Biochemist: A histidine, whose ring can give or take a hydrogen bond, stands out in this site on a bacterial HIT domain-containing protein. The binder is a minibinder of 91 residues.

The target sequence is MDVVTIFEKIIKKEIPAEIVFENHNVLAFKDISPQASTHVLFIHKEKSTNINEMIEKNPTQISDIFKAIKEFTELEGIDQHGFRVVTNCGARAGQSVFYTHFHLLSGESFGNFGRA

The starting binder is SIKRYEVLIYKYPENGGTPSEGENEYIDAKNEEDLIKKLISLAREIYSPNIKILEVKKRHDSPLMYTVKVEDGGKIKTLLVVAKLDKKSSQ

Backbone model:
Amino acid sequence: MDVVTIFEKIIKKEIPAEIVFENHNVLAFKDISPQASTHVLFIHKEKSTNINEMIEKNPTQISDIFKAIKEFTELEGIDQHGFRVVTNCGARAGQSVFYTHFHLLSGESFGNFGRA
Amino acid sequence: SIKRYEVLIYKYPENGGTPSEGENEYIDAKNEEDLIKKLISLAREIYSPNIKILEVKKRHDSPLMYTVKVEDGGKIKTLLVVAKLDKKSSQ
Repeated sequence: MDVVTIFEKIIKKEIPAEIVFENHNVLAFKDISPQASTHVLFIHKEKSTNINEMIEKNPTQISDIFKAIKEFTELEGIDQHGFRVVTNCGARAGQSVFYTHFHLLSGESFGNFGRA
Repeated sequence: SIKRYEVLIYKYPENGGTPSEGENEYIDAKNEEDLIKKLISLAREIYSPNIKILEVKKRHDSPLMYTVKVEDGGKIKTLLVVAKLDKKSSQ
């Protein structure tokens, strides 16, 4: 049976979050322990465990997420300074909440990818 | 005068990112100040007894929400704690 994730509780308003963007399909909120001066989590309101499951269930969710990221970054001027979008699939890649989410990171010079 | 709080605890990974799956705990405390002391003790149980407490920050009043930031072996770690009064506190 499904474990209710913190993100599901945030969608249901059971746990408060600093929401910075919302439309019919997508919710975006600040990470409470940010790793950059801008660190926002984008989630689809329809649950999937990771990006592979998201695509398998309903690939239009990818479009919903990236349209929301585009709108948010343009409204906030983040697109002018650059940003990184990261989604982790699996615990070994750093996924700790098993609800597909996309990190939007900005406001810093980011290092290289990979290698633990 | 002892109150029982149902507490949801989320561990953020080293250097931030998304929190772990929530864990449910019960904490008995006289008041919010006492609750904070017990959250610090809980952080020592979760991580280690020799962590350094860097910050305990209140995020929300209803439900009560705190972050507990610690240094554990030179690394910064954060707990998110959401607490609400348990209606069964008369036991």

What kind of evidence do we have?

Structural biologist: Structures and outcomes alike are computed, not measured, and each effect comes from comparing predicted interfaces. Every variant is judged against the template, the best design so far. The starting binder has no reliable placement on the target.

Biochemist: What does Thr18 to Asp do, in a loop of the binder?

Structural biologist: It is strongly favored by the calculation and becomes the template. The binder now settles, with Asp18 against target Gln95, Ser96 and Val97. Its side chain hydrogen-bonds to target His101 and to the backbone of Ser96 and Val97, while its own backbone bonds to Ser96. A carboxylate can accept several hydrogen bonds at once, which probably lets it anchor here as threonine cannot.

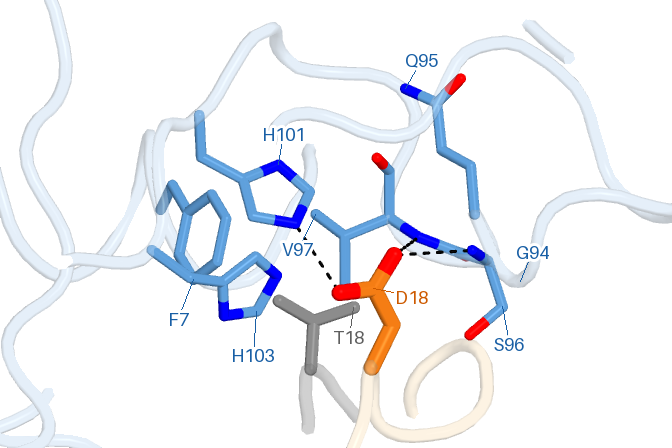
Thr18 to Asp near target Ser96, Val97 and His101, with the old side chain gray, the new one orange and target residues blue. The close-ups each come from a single predicted structure, whose polar contacts are dashed; the text counts only contacts that most of the models share.

Biochemist: And Tyr10 to Lys, with Asn15 to Leu?

Structural biologist: The calculation strongly disfavors the pair. Binder Tyr10, on the first strand, rests on target Ile6 and Ile15, and Asn15, in the loop, grazes target Gln35. The variant loses its defined placement. Lysine may cover two isoleucines poorly, but either replacement could be responsible.

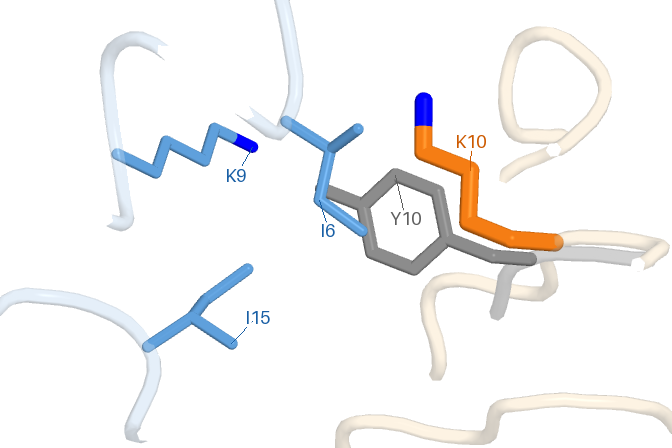
Tyr10 to Lys beside target Ile6, Lys9 and Ile15.

Biochemist: What about reversing a charge on the third strand, Arg59 to Glu?

Structural biologist: That is disfavored. Both side chains lie against target Ile32, and the variant even adds a hydrogen bond from binder Tyr10 to target Lys9, and packing of binder Thr67 on Ile32. The contacts don't explain the result, though extra negative charge may suit this surface poorly.

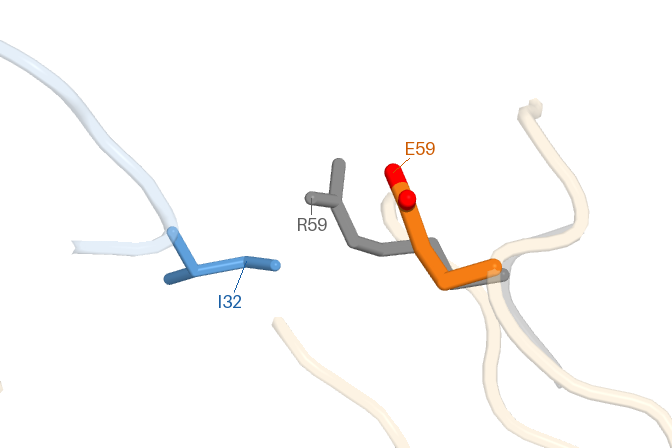
Arg59 to Glu beside target Ile32.

Biochemist: How does Tyr12 to His fare alongside Asn15 to Tyr?

Structural biologist: It is heavily disfavored by the calculation. In the template, Tyr12 on the first strand covers target Ile32 and Ser33, and Asn15 brushes target Gln35; the variant finds no dependable position. The smaller, more polar histidine may pack less well, or the new tyrosine may crowd the loop.

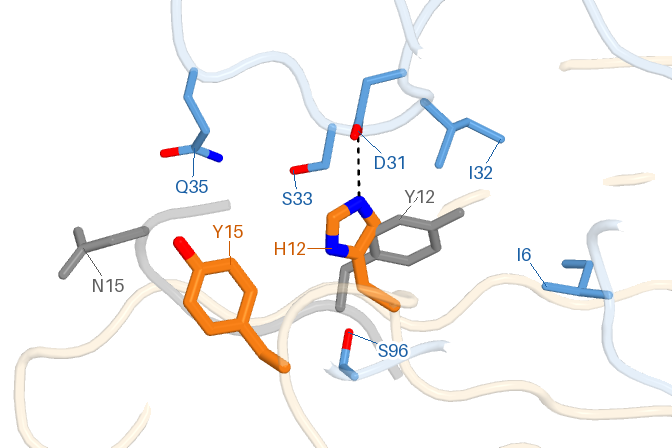
Tyr12 to His and Asn15 to Tyr, with target Ile32, Ser33 and Gln35.

Biochemist: And Tyr12 to Leu on its own?

Structural biologist: Strongly disfavored, with no convincing complex left. This single replacement shows that being hydrophobic is not enough at binder position 12. I infer that target Ile32 and Ser33 suit the reach and broad, flat face of tyrosine.

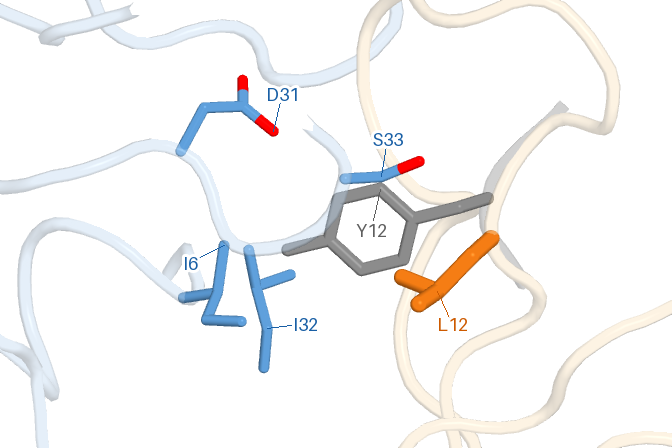
Tyr12 to Leu near target Asp31, Ile32 and Ser33.

Biochemist: What happens when Tyr10 to Lys comes with Gly16 to Ala?

Structural biologist: The calculation disfavors it by a wide margin. The template has Tyr10 on target Ile6 and Ile15, and the backbone of Gly16 hydrogen-bonded to target Gln35, whereas the variant cannot be placed with confidence. Two such results cast suspicion on Lys10, though it is never tested alone, and alanine may also restrict the loop's shape.

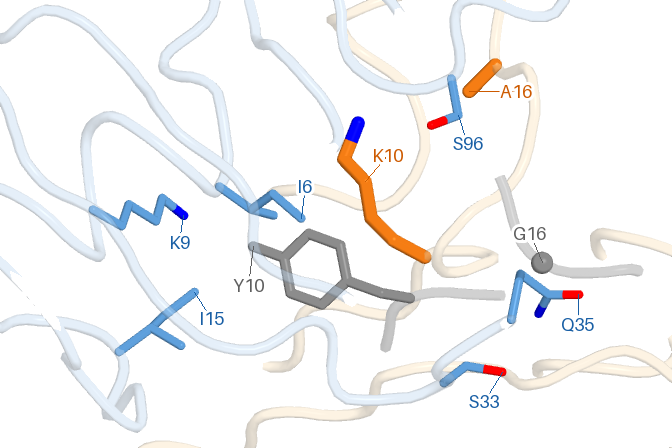
Tyr10 to Lys and Gly16 to Ala, with target Ile6, Lys9, Ile15 and Gln35.

Biochemist: What about Pro19 to Ala, in the same loop?

Structural biologist: This variant is disfavored. Alanine keeps the backbone hydrogen bond to target Ser96 but gives up proline's packing on target Val97. The ring probably provides nonpolar contact and may also stiffen the loop beside Asp18.

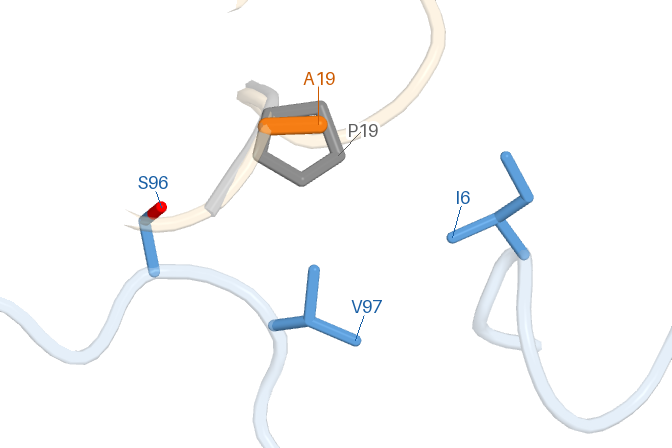
Pro19 to Ala near target Ile6, Ser96 and Val97.

Biochemist: And Leu80 to Val, on the fifth strand?

Structural biologist: The calculation disfavors it. Leucine lightly touches target Ile6 and Ile32, while valine packs on Ile32 only. The longer side chain may span the two better, although such faint contacts make that a tentative explanation.

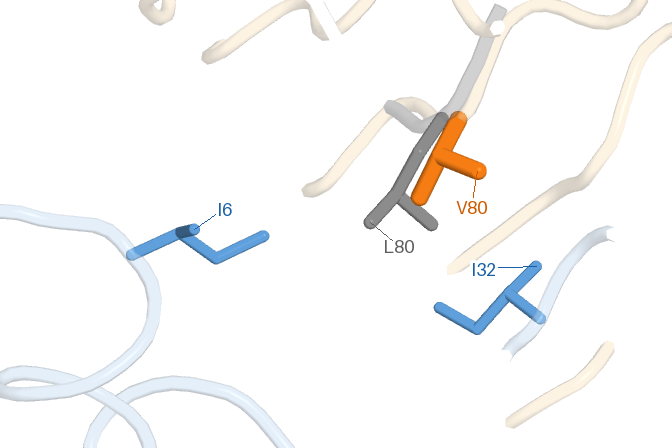
Leu80 to Val with target Ile6 and Ile32.

Biochemist: What does His60 to Phe do on the third strand?

Structural biologist: The calculation is essentially indifferent, so the template keeps histidine. That ring lies on target Pro16, and phenylalanine extends the contact to target Ala17. Either flat ring seems to serve, and the added contact brings no clear gain.

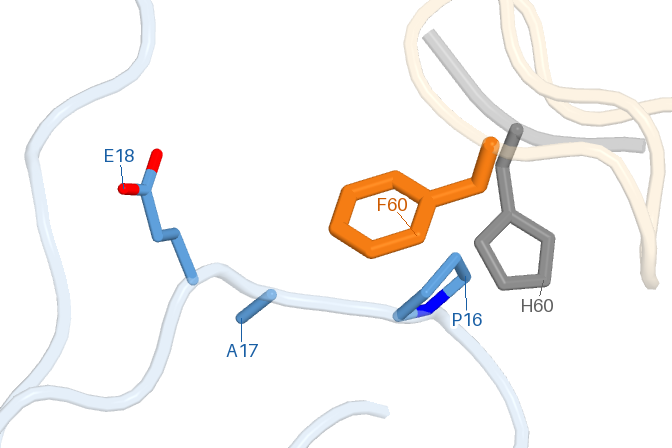
His60 to Phe beside target Pro16, Ala17 and Glu18.

Biochemist: And His60 to Met?

Structural biologist: Methionine is strongly disfavored. The histidine's packing on target Pro16 gives way to a complex with no settled arrangement. Aromatic rings stack well on proline, so I infer that a ring matters more here than hydrophobicity does.

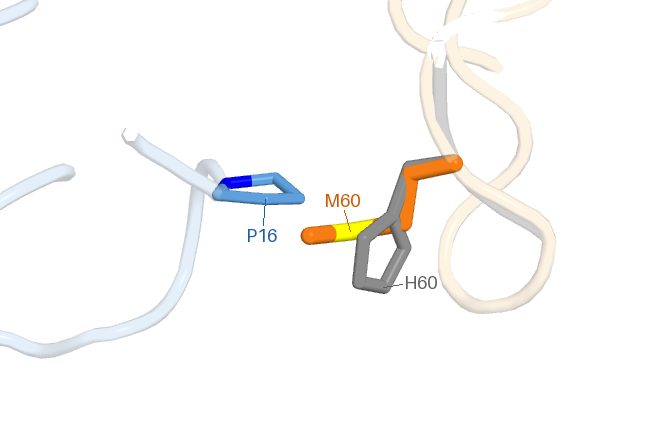
His60 to Met near target Pro16, with the variant laid onto the earlier design's pose.

Biochemist: How about Gly17 to Ser together with Val81 to Leu?

Structural biologist: The pair is favored by the calculation, and both enter the template. In the loop, Gly17 has no lasting contact, while serine just reaches target Gly94. Binder position 81, on the fifth strand, makes no consistent contact either way. So small a change explains little; the benefit could lie in the loop or in the binder's own packing.

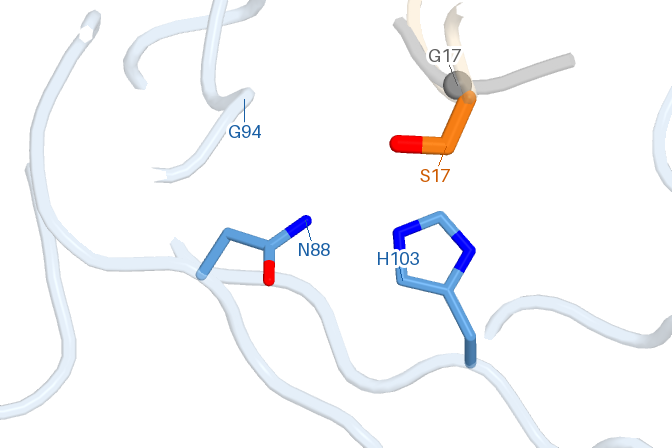
Gly17 to Ser near target Asn88, Gly94 and His103.

Biochemist: What about Ser17 to Leu and Asp18 to Leu?

Structural biologist: The calculation weighs heavily against them. In the template, Ser17 skims target Gly94, and Asp18 bonds to target His101 and the backbone of Ser96 and Val97. With leucines, the binder has no reliable placement. Leucine's side chain cannot make those bonds, a likely cause, though bulk at position 17 may contribute.

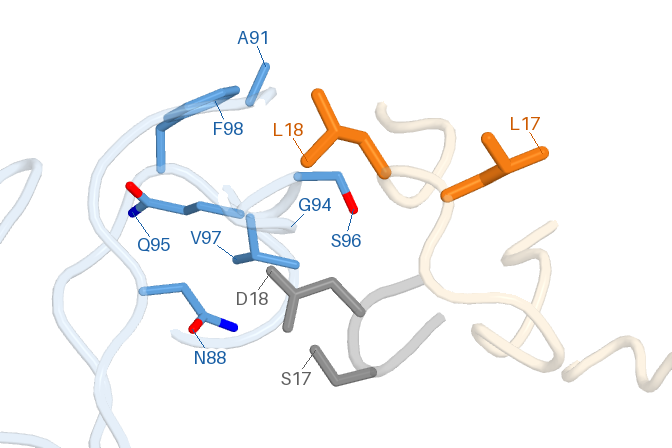
Ser17 to Leu and Asp18 to Leu near target Gly94, Gln95, Ser96 and Val97, with the variant laid onto the earlier design's pose.

Biochemist: And Asn15 to Ile combined with His60 to Phe?

Structural biologist: This combination is favored, and the template takes both. Asn15 by now has no steady contact, but isoleucine packs on target Gln35. Phe60 spreads from target Pro16 to Ala17 and Glu18. Binder Gly16 gains a backbone-to-backbone hydrogen bond with target Ser33, and binder Glu21 meets target Val3, while Asp18 leaves Gln95. Phe60 alone is neutral in the earlier template, which hints at the isoleucine, but the two may cooperate.

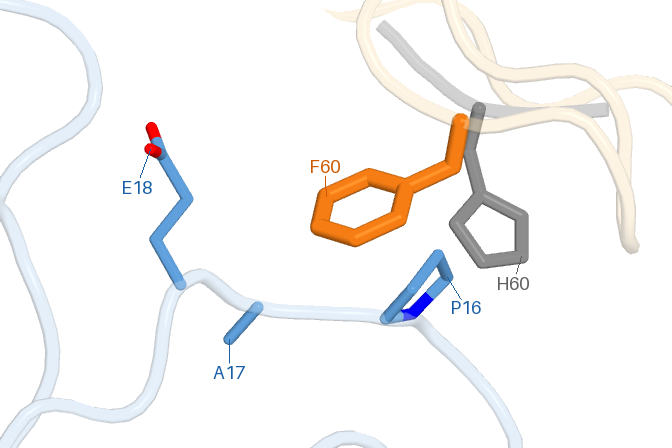
His60 to Phe with target Pro16, Ala17 and Glu18.

Biochemist: What comes of Leu8 to Gly with Thr78 to Ile?

Structural biologist: They are sharply disfavored by the calculation. On the first strand, glycine loses Leu8's packing on target Ile15. On the fifth, Thr78 grazes target Ile32 and Ser33, and isoleucine only Ser33. The binder shifts: its Tyr10 packs on target Lys9, and its Glu23 forms a salt bridge with that lysine but nears the like charge of target Glu14. Gly16 loses its bond to Ser33, and Asp18 its packing and backbone partner at Ser96. Glycine may remove a hydrophobic support and weaken the strand, though the replacements cannot be separated.

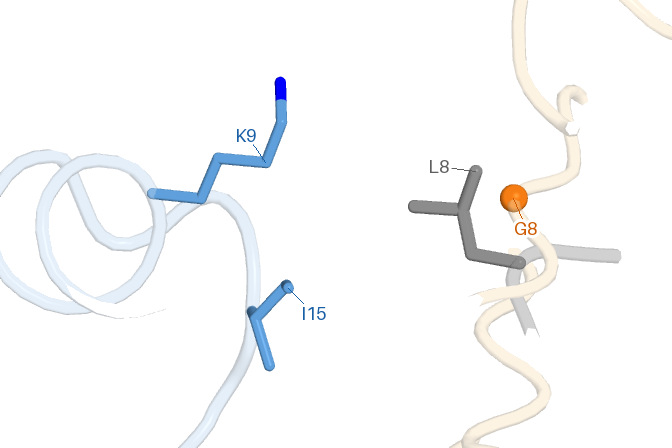
Leu8 to Gly near target Lys9 and Ile15.

Biochemist: And Gly22 to Leu, farther along the loop?

Structural biologist: It is disfavored, although neither residue holds a contact with the target. Binder Asp18 regains Gln95 and a bond from its backbone to Ser96, and Glu21 trades target Val3 for a salt bridge with Lys9. But Gly16 loses its bond to target Ser33, and Leu80 leaves target Ile32. Perhaps glycine permits a loop shape that leucine resists.

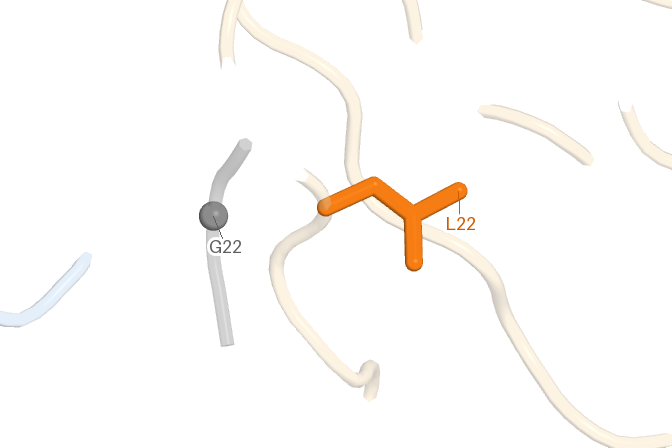
Gly22 to Leu, with the old binder laid onto the new pose and no target residue close enough to draw.

Biochemist: What about Asp28 to Phe on the second strand, with Tyr47 to Val in the helix?

Structural biologist: The calculation strongly disfavors this variant. Neither position engages the target, before or after. Binder Ser17 gains a hydrogen bond to target His103, and Asp18 adds contacts with Gln95 and Ser96, while Gly16 parts from Ser33 and Glu21 from Val3. That hardly accounts for so large an effect; a disturbed binder fold is one possibility.

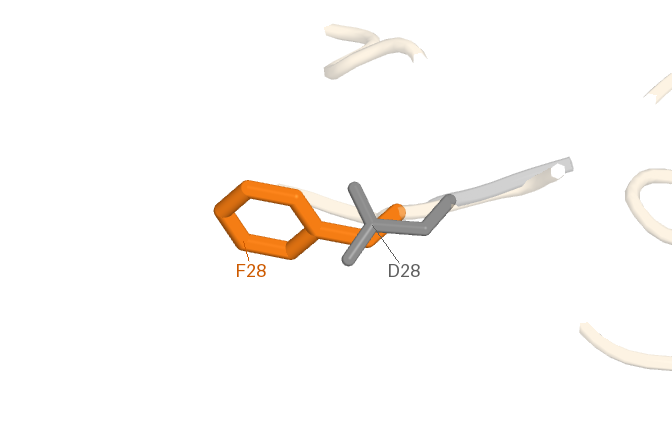
Asp28 to Phe, with no target residue close enough to draw.

Biochemist: And Asp18 to Ser with Pro19 to Ile?

Structural biologist: Strongly disfavored by the calculation. In the template, both residues engage target Ser96 and Val97, and Asp18 bonds to target His101; the variant has no trustworthy placement. Serine lacks aspartate's charge and reach, and isoleucine lacks proline's rigidity, so either or both may undo the anchor.

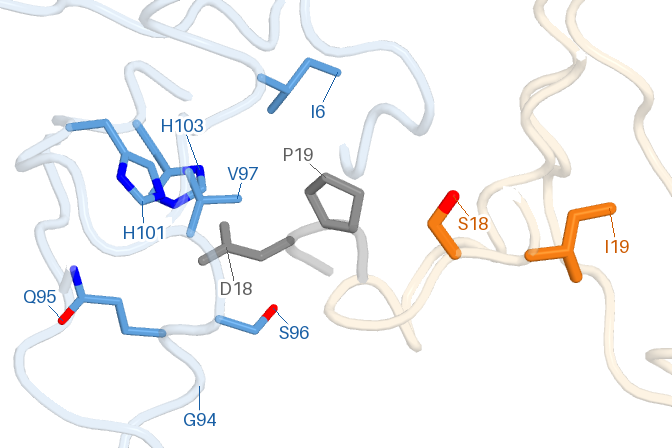
Asp18 to Ser and Pro19 to Ile near target Ser96, Val97 and His101, with the variant laid onto the earlier design's pose.

Biochemist: Which design comes out best overall?

Structural biologist: The one carrying Asn15 to Ile, Gly17 to Ser, Thr18 to Asp, His60 to Phe and Val81 to Leu. It is strongly favored over the start, and its predicted interface is confident.

Its sequence is SIKRYEVLIYKYPEIGSDPSEGENEYIDAKNEEDLIKKLISLAREIYSPNIKILEVKKRFDSPLMYTVKVEDGGKIKTLLLVAKLDKKSSQ

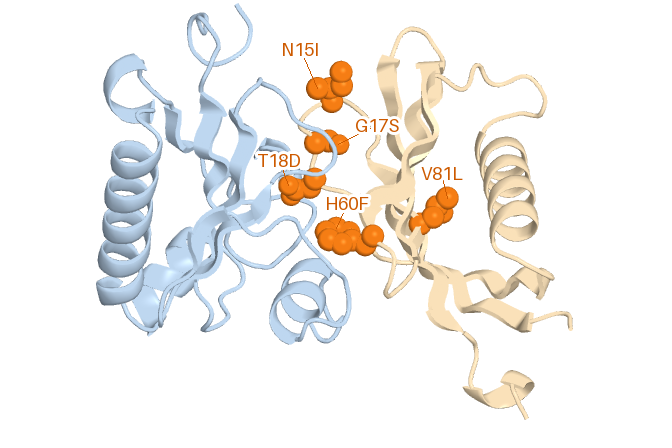
The whole final complex, with the target pale blue, the binder pale orange and side chains that differ from the start as orange spheres.

Biochemist: So what does this target want from a binder?

Structural biologist: The predictions favor an aspartate at binder position 18, bonding to target His101 and the backbone of Ser96 and Val97, followed by a proline against Val97. In the favored loop, Ile15 lies on target Gln35, and Gly16 pairs with the backbone of target Ser33.

They also favor nonpolar cover for the target's isoleucines: binder Leu8, Tyr10 and Val82 on target Ile15, Tyr10 on Ile6, and Tyr12 and Leu80 on Ile32. Target Pro16 suits an aromatic ring at binder position 60, flanked by Pro63 and Met65. Polar contacts complete the modelled interface, with binder Arg59 forming a salt bridge to target Glu18, Tyr10 bonding to Lys9, and Lys84 to the backbone of Glu14.

The predictions argue against trading the rings at binder positions 12 and 60 for leucine and methionine, respectively, shrinking Pro19 or Leu80, making position 59 acidic, or putting leucine in place of Gly22. Replacing Leu8, Tyr10 or Asp18 also looks risky, though that evidence comes from paired replacements.